The target is a bacterial type II toxin-antitoxin system toxin of the RelE/ParE family: MKDITYWNDEIQGQIDNYPKAVRERINFELVALQSDCPHSFDDFDFPVDDSDELEDDVPKFPPAKKKSMKETIGRYAMQLSIKSSDSYRVIYVAKFKESIYILHTFKKKTEGVAKKEYGTASSRYKQLEKYRREKKLK

The starting design is a 67-residue minibinder: SEREERERRAEAMRRILRVLREIIRHNEAALAASSDPARRESLREQIESARRLHRLVLRALRRLLAQ

Predicted complex (target, then binder):
Amino acid sequence: MKDITYWNDEIQGQIDNYPKAVRERINFELVALQSDCPHSFDDFDFPVDDSDELEDDVPKFPPAKKKSMKETIGRYAMQLSIKSSDSYRVIYVAKFKESIYILHTFKKKTEGVAKKEYGTASSRYKQLEKYRREKKLK
Amino acid sequence: SEREERERRAEAMRRILRVLREIIRHNEAALAASSDPARRESLREQIESARRLHRLVLRALRRLLAQ
């Protein structure tokens, strides 16, 4: 399985403070990426009726969407968006064999916050490119 | 075909189940080696989450194969 590399220590801490359903949805999508699986949680047909009948602990996962961010952040940058009461974003790169890189995460607020956050992710994407060149990774 | 797609989905689910088992083993070993209470609690939560996901995916796989 691919490793997960958080670009800095704060990213995992931010995710840990997200609501439980959001954290669990993120964890599932990361496991799917580590498995080279193109499917997301919504593809597995977890009917609510079966969940209620057997166990109370089946989570009601919030909707999620994956989007290319190549025009905004970098060629292989992706955004996972999880819509709950707020919109939670995880910026990642899953193209490379050695690891999945988590570059940034944030809760989407008003418009100005997203611009700053994408600037941060773009900077870290450039740092990732430099890191991979220096390590001679392909 | 519908059968080929079902087989691809089943194989993807099997890969996910394998990764979840690897995560559980890794974190169980780390838990056994750790004495820090905060680290131990974080590892227990990660193990519990991975086990829940494993049950969910396994149930979905069984339903897919019963079709």

The site combines a helical stretch of the target, bearing nonpolar F28, V31 and A32 among polar E24, N27 and S35, with loop residues including M1, C37, F41, F46 and F61. The binder's first helix lies along target M1, V31 and C37, and its second meets target F28, F46 and F61.

All structures and outcomes here are computed, not measured. Each variant is made from the template, the best design so far.

## Variant 1: R9N and L56V

Relative to the template, R9N with L56V leaves the predicted association about the same. In the first helix, N9 trades a salt bridge to target D45 and a backbone hydrogen bond to D43 for a hydrogen bond to H39. In the second, the shorter V56 keeps target F46 but loses V58 and P59. The template stays.

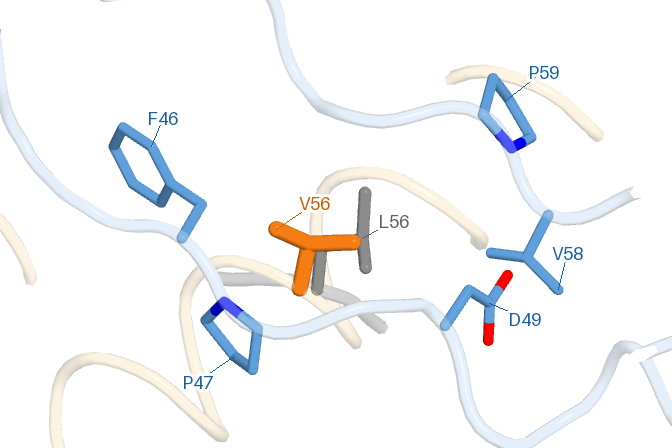
L56V, with the old side chain gray, the new one orange, and target residues including F46, V58 and P59 blue. Dashes in these pictures mark polar contacts in a single prediction; some don't hold up in repeat predictions, and the text doesn't count them.

## Variant 2: S49T and L64T

The binder with S49T and L64T should bind about as avidly as the template. Position 49 only grazes target N27 with either side chain, and position 64 has no lasting contact. Neither replacement is kept.

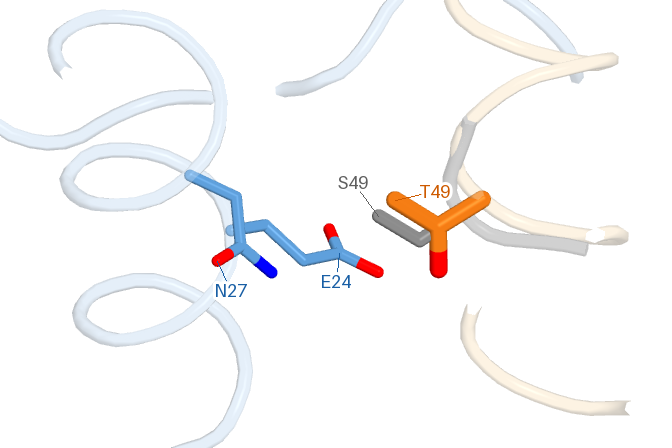
S49T beside target E24 and N27.

## Variant 3: R9N and I23F

The variant with R9N and I23F is predicted to be a far weaker binder and is dropped. It cannot be placed reliably on the target, so contacts offer no explanation. Since variant 1 tolerates R9N, suspicion falls on position 23, where isoleucine rests against target M1.

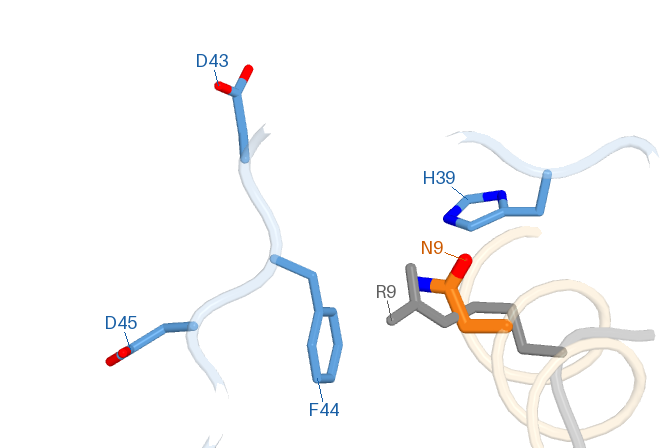
R9N with target H39, D43, F44 and D45.

## Variant 4: L20F

L20F appears inconsequential for predicted binding. The ring preserves leucine's contact with target V31 and also reaches F28, but the added nonpolar contact brings no clear advantage, and L20 stays.

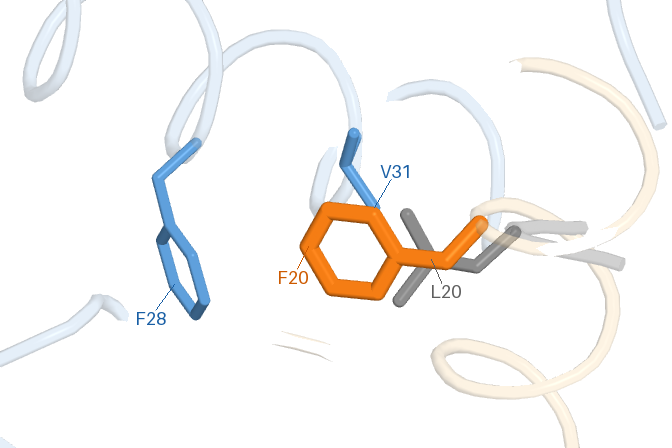
L20F beside target F28 and V31.

## Variant 5: R55I and L56Q

R55I with L56Q scarcely alters the modelled association and is not adopted. Position 55 gives up its salt bridge to target E55, and Q56 retains only target P59. These second-helix contacts seem dispensable in this template.

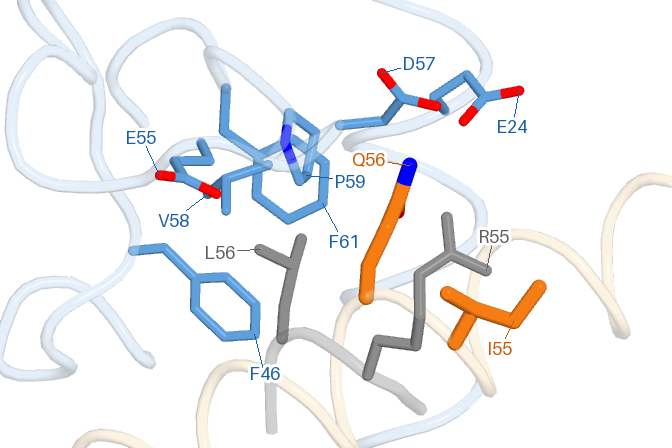
R55I and L56Q with target F46, E55, V58 and P59.

## Variant 6: V19S and I23Y

With V19S and I23Y, the binder is expected to bind about as avidly as the template, which stays. S19 exchanges much of valine's packing for a hydrogen bond to target S35. Y23 leaves target M1 to lie against V31 and hydrogen-bond to N27. Gains and losses may cancel.

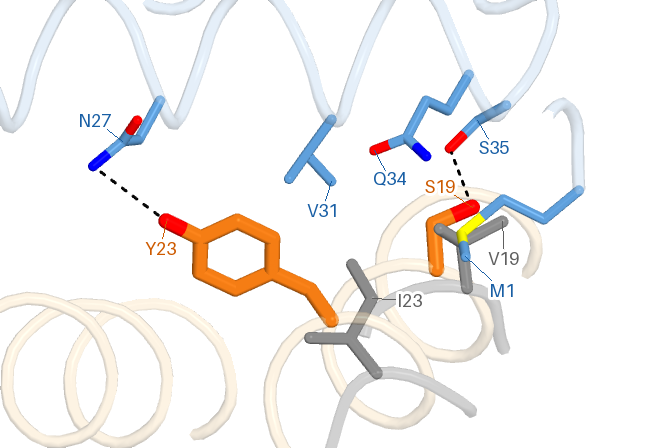
V19S and I23Y with target M1, N27, V31 and S35.

## Variant 7: A12S

The A12S variant is a stronger predicted binder and becomes the template. Alanine, in the first helix, only brushes target C37 and H39. Serine sits against both, reaches target F44 and hydrogen-bonds to H39. Its hydroxyl plausibly engages this loop while adding little bulk.

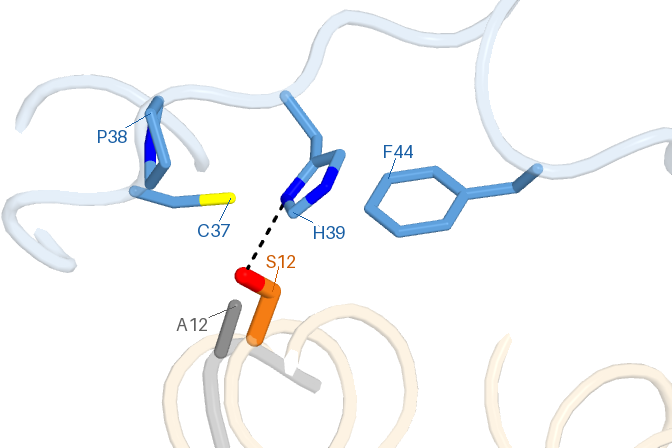
A12S beside target C37, H39 and F44.

## Variant 8: M13F and V19T

M13F with V19T appears highly beneficial to predicted binding, and both enter the template. Position 13 switches from target F44 to F41, pairing aromatic rings, and binder I16 also gains F41. T19 has fewer packing partners than valine, but keeps target V31 and hydrogen-bonds to S35, as suits a side chain with both methyl and hydroxyl groups. The gain belongs to the pair, and comes although binder S12 loses its bond to target H39.

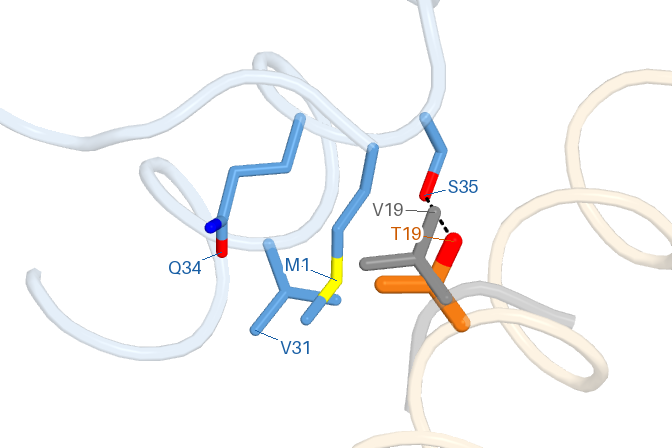
V19T with target M1, V31, Q34 and S35.

## Variant 9: R9K and I23F

R9K with I23F greatly weakens the predicted association and is discarded. Position 9 still touches target F44 and position 23 target M1, so the contacts leave the loss unexplained. I23F has now featured in two large losses, though never alone.

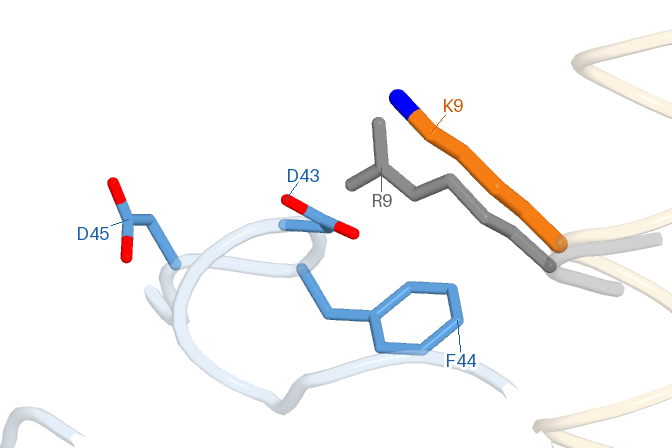
R9K near target D43, F44 and D45.

## Variant 10: R15G and L53M

The binder with R15G and L53M is expected to bind far less avidly, and the template stands. Glycine loses arginine's hydrogen bonds to the target backbone at S35 and D36 and its contact with C37, and may also loosen the helix. M53 keeps target N27 and F28 but loses F61. Either replacement could be responsible.

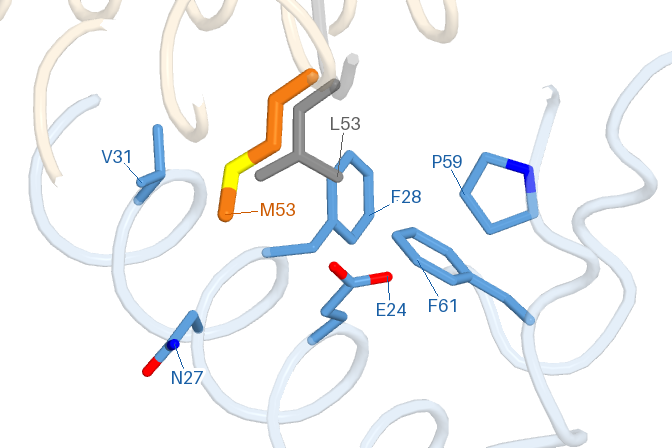
L53M among target N27, F28 and F61.

## Variant 11: S12A and T19V

The variant with S12A and T19V is a weaker predicted binder and is set aside. Both restore starting residues. A12 adds target F41, and V19 packs more widely but cannot hydrogen-bond to target S35. Extra nonpolar contact apparently does not make up for removing the hydroxyls.

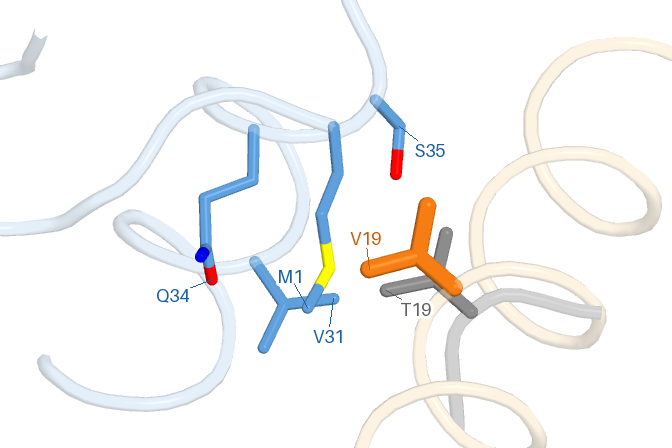
T19V with target M1, V31, Q34 and S35.

## Variant 12: T19V and L56F

T19V with L56F appears detrimental to modelled binding and is not kept. F56 retains target F46 and F61 and adds V58, while V19 again forfeits the bond to target S35. The recurrence suggests that threonine's hydroxyl matters, without isolating it.

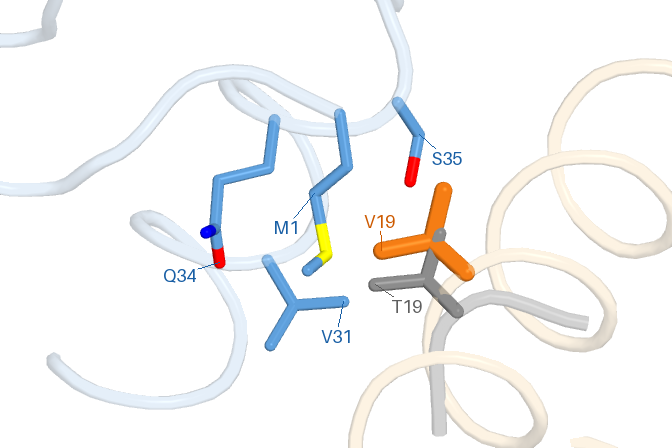
T19V beside target M1, V31, Q34 and S35.

## Variant 13: R9A and L20I

R9A with L20I weakens the computed association, so the template remains. A9 still meets target F44, whereas I20 only skims target V31, against which leucine rests. Branching near the backbone may fit position 20 poorly, though losing the arginine could also contribute.

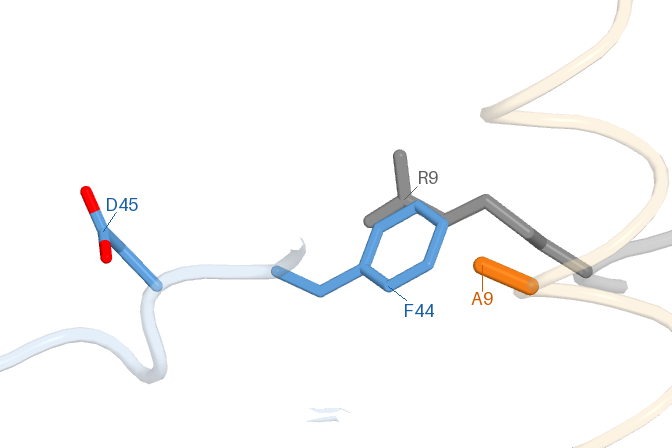
R9A near target F44 and D45.

## Variant 14: F13I

The F13I binder is predicted to bind far less avidly, and F13 stays. Isoleucine meets target F44 instead of F41, and binder I16 loses target F28 and F41. This single replacement suggests that the ring organizes a nonpolar cluster whose loss outweighs new polar contacts elsewhere.

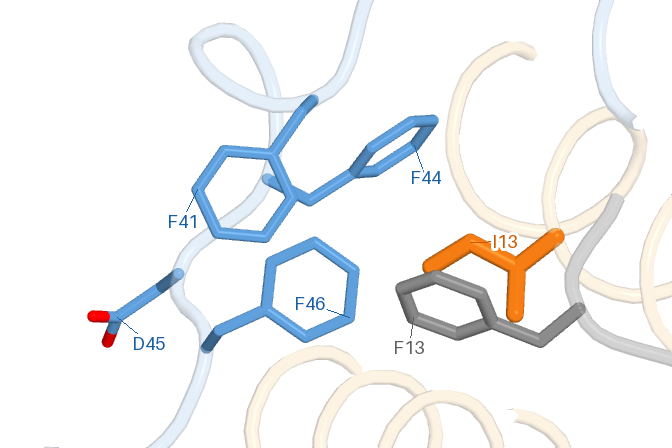
F13I with target F41, F44 and F46.

## Variant 15: L20Y and A50D

The variant with L20Y and A50D is a stronger predicted binder and becomes the template. Y20 keeps target V31 and adds a hydrogen bond to N27, which neither leucine nor phenylalanine can offer. Position 50, previously out of contact, just grazes target N27. Tyrosine is the likelier contributor, but the two are not tested separately.

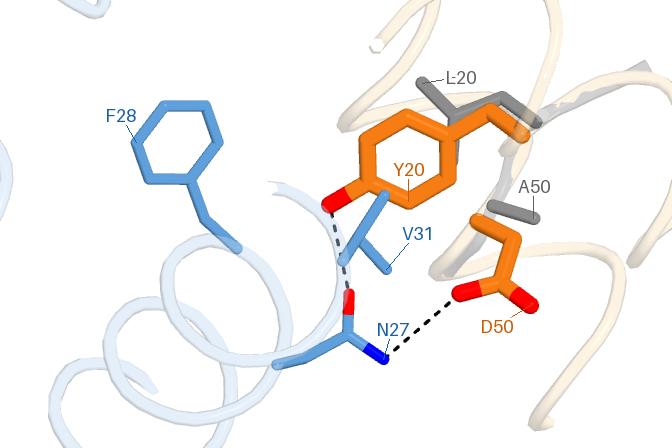
L20Y and A50D with target N27, F28 and V31.

## Variant 16: S12V and I16Y

S12V with I16Y appears severely detrimental to predicted binding and is dropped. V12 adds contact with target H39. Y16 keeps target F28, A32 and C37 and bonds to the H39 backbone, but exchanges F41 for F44. The binder shifts, separating its F13 from target F41 and breaking the bond from its T19 to target S35. Tyrosine may be too large here.

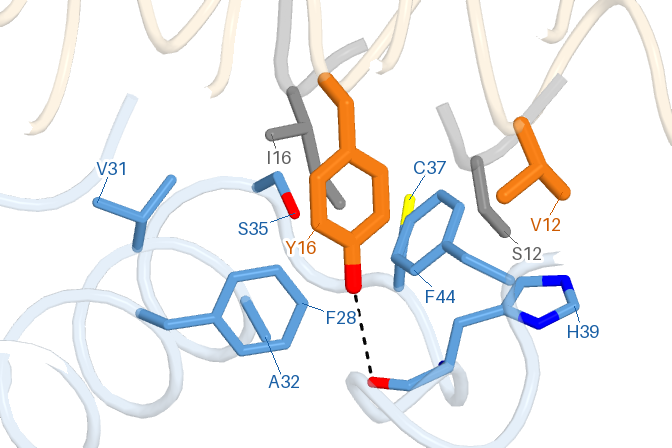
I16Y and S12V with target F28, A32, C37, H39 and F44.

## Variant 17: F13Q and L56V

F13Q with L56V weakens the predicted association and is not retained. Q13 moves from target F41 to F44, and V56 loses target F46 and F61. Both helices thus surrender contacts with aromatic rings, a plausible cause of the decline.

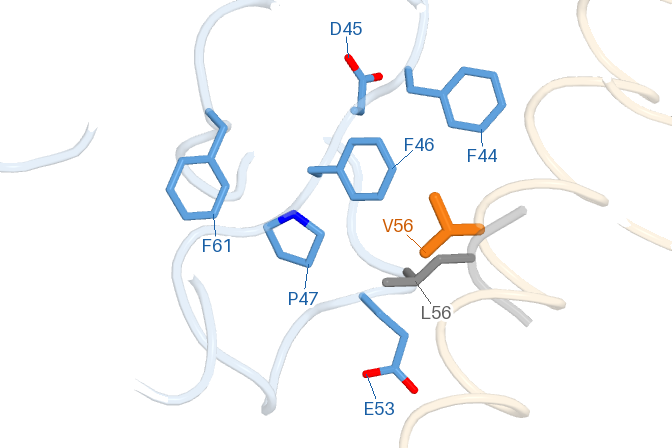
L56V near target F44, F46 and F61.

## Variant 18: L53H and A60T

With L53H and A60T, the binder is expected to bind less avidly, and the template holds. H53 hydrogen-bonds to target E24 but leaves N27, and binder Y20 loses its bond to N27. Position 60 remains marginal. A polar ring may fit less well than leucine at 53.

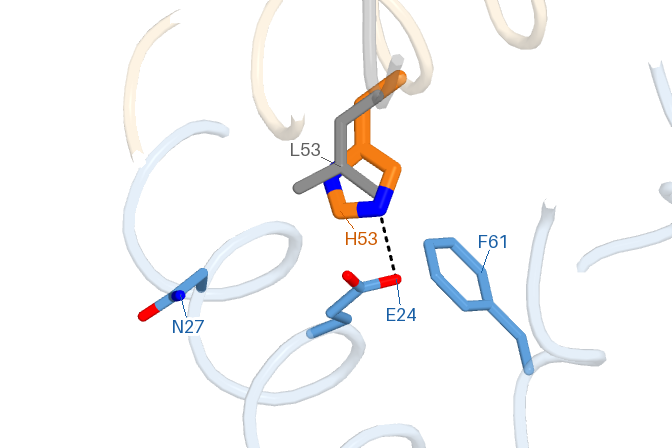
L53H with target E24, N27 and F61.

## Variant 19: V57F

The V57F variant is a far weaker predicted binder and is discarded. Valine touches target F28, and the ring adds F44 and F46. However, binder Y20 loses its bond to target N27, and binder L53 loses target N27 and F61. The extra bulk probably disturbs the neighbouring fit.

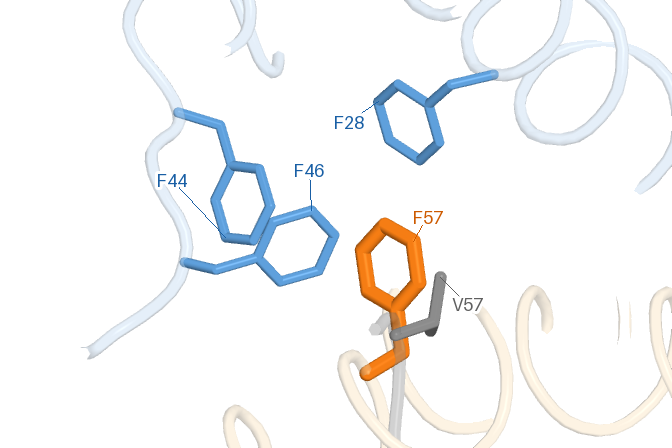
V57F among target F28, F44 and F46.

## What the target asks of a binder

The best design is variant 15, which carries A12S, M13F, V19T, L20Y and A50D: SEREERERRAESFRRILRTYREIIRHNEAALAASSDPARRESLREQIESDRRLHRLVLRALRRLLAQ

It is predicted to bind far better than the starting design, with a confidently modelled interface.

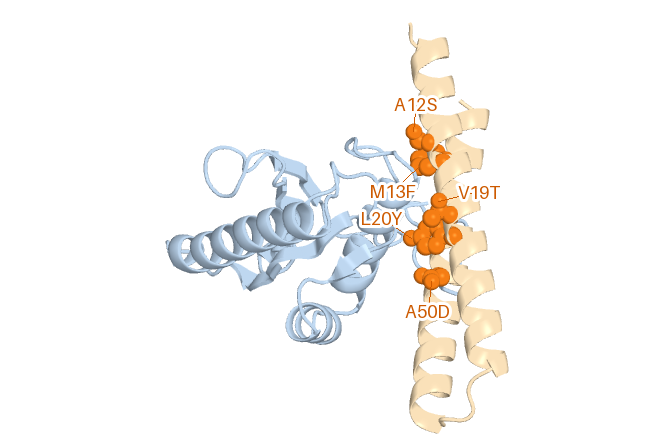
The final complex, with the target pale blue, the binder pale orange, and side chains that differ from the start as orange spheres.

The predictions favor a nonpolar core. On the binder's first helix, aromatic F13 meets target F41, and aliphatic I16 fits among target F28, A32, C37 and F41. On the second, L53, L56 and compact V57 cover target F28, F46 and F61, although position 56 tolerates change in the starting design.

Around this core they favor hydroxyls: small S12 beside target C37, T19 bonded to target S35, and Y20 bonded to target N27. Binder R15 and I23 rest on target C37 and M1 respectively, and binder R52 forms a salt bridge with target E24.

The predictions disfavor losing the ring at binder position 13 or adding one at 57. Paired replacements also argue, less directly, against R15G, I16Y, T19V, I23F and replacing L53. New contacts seem most useful when they leave the surrounding packing intact.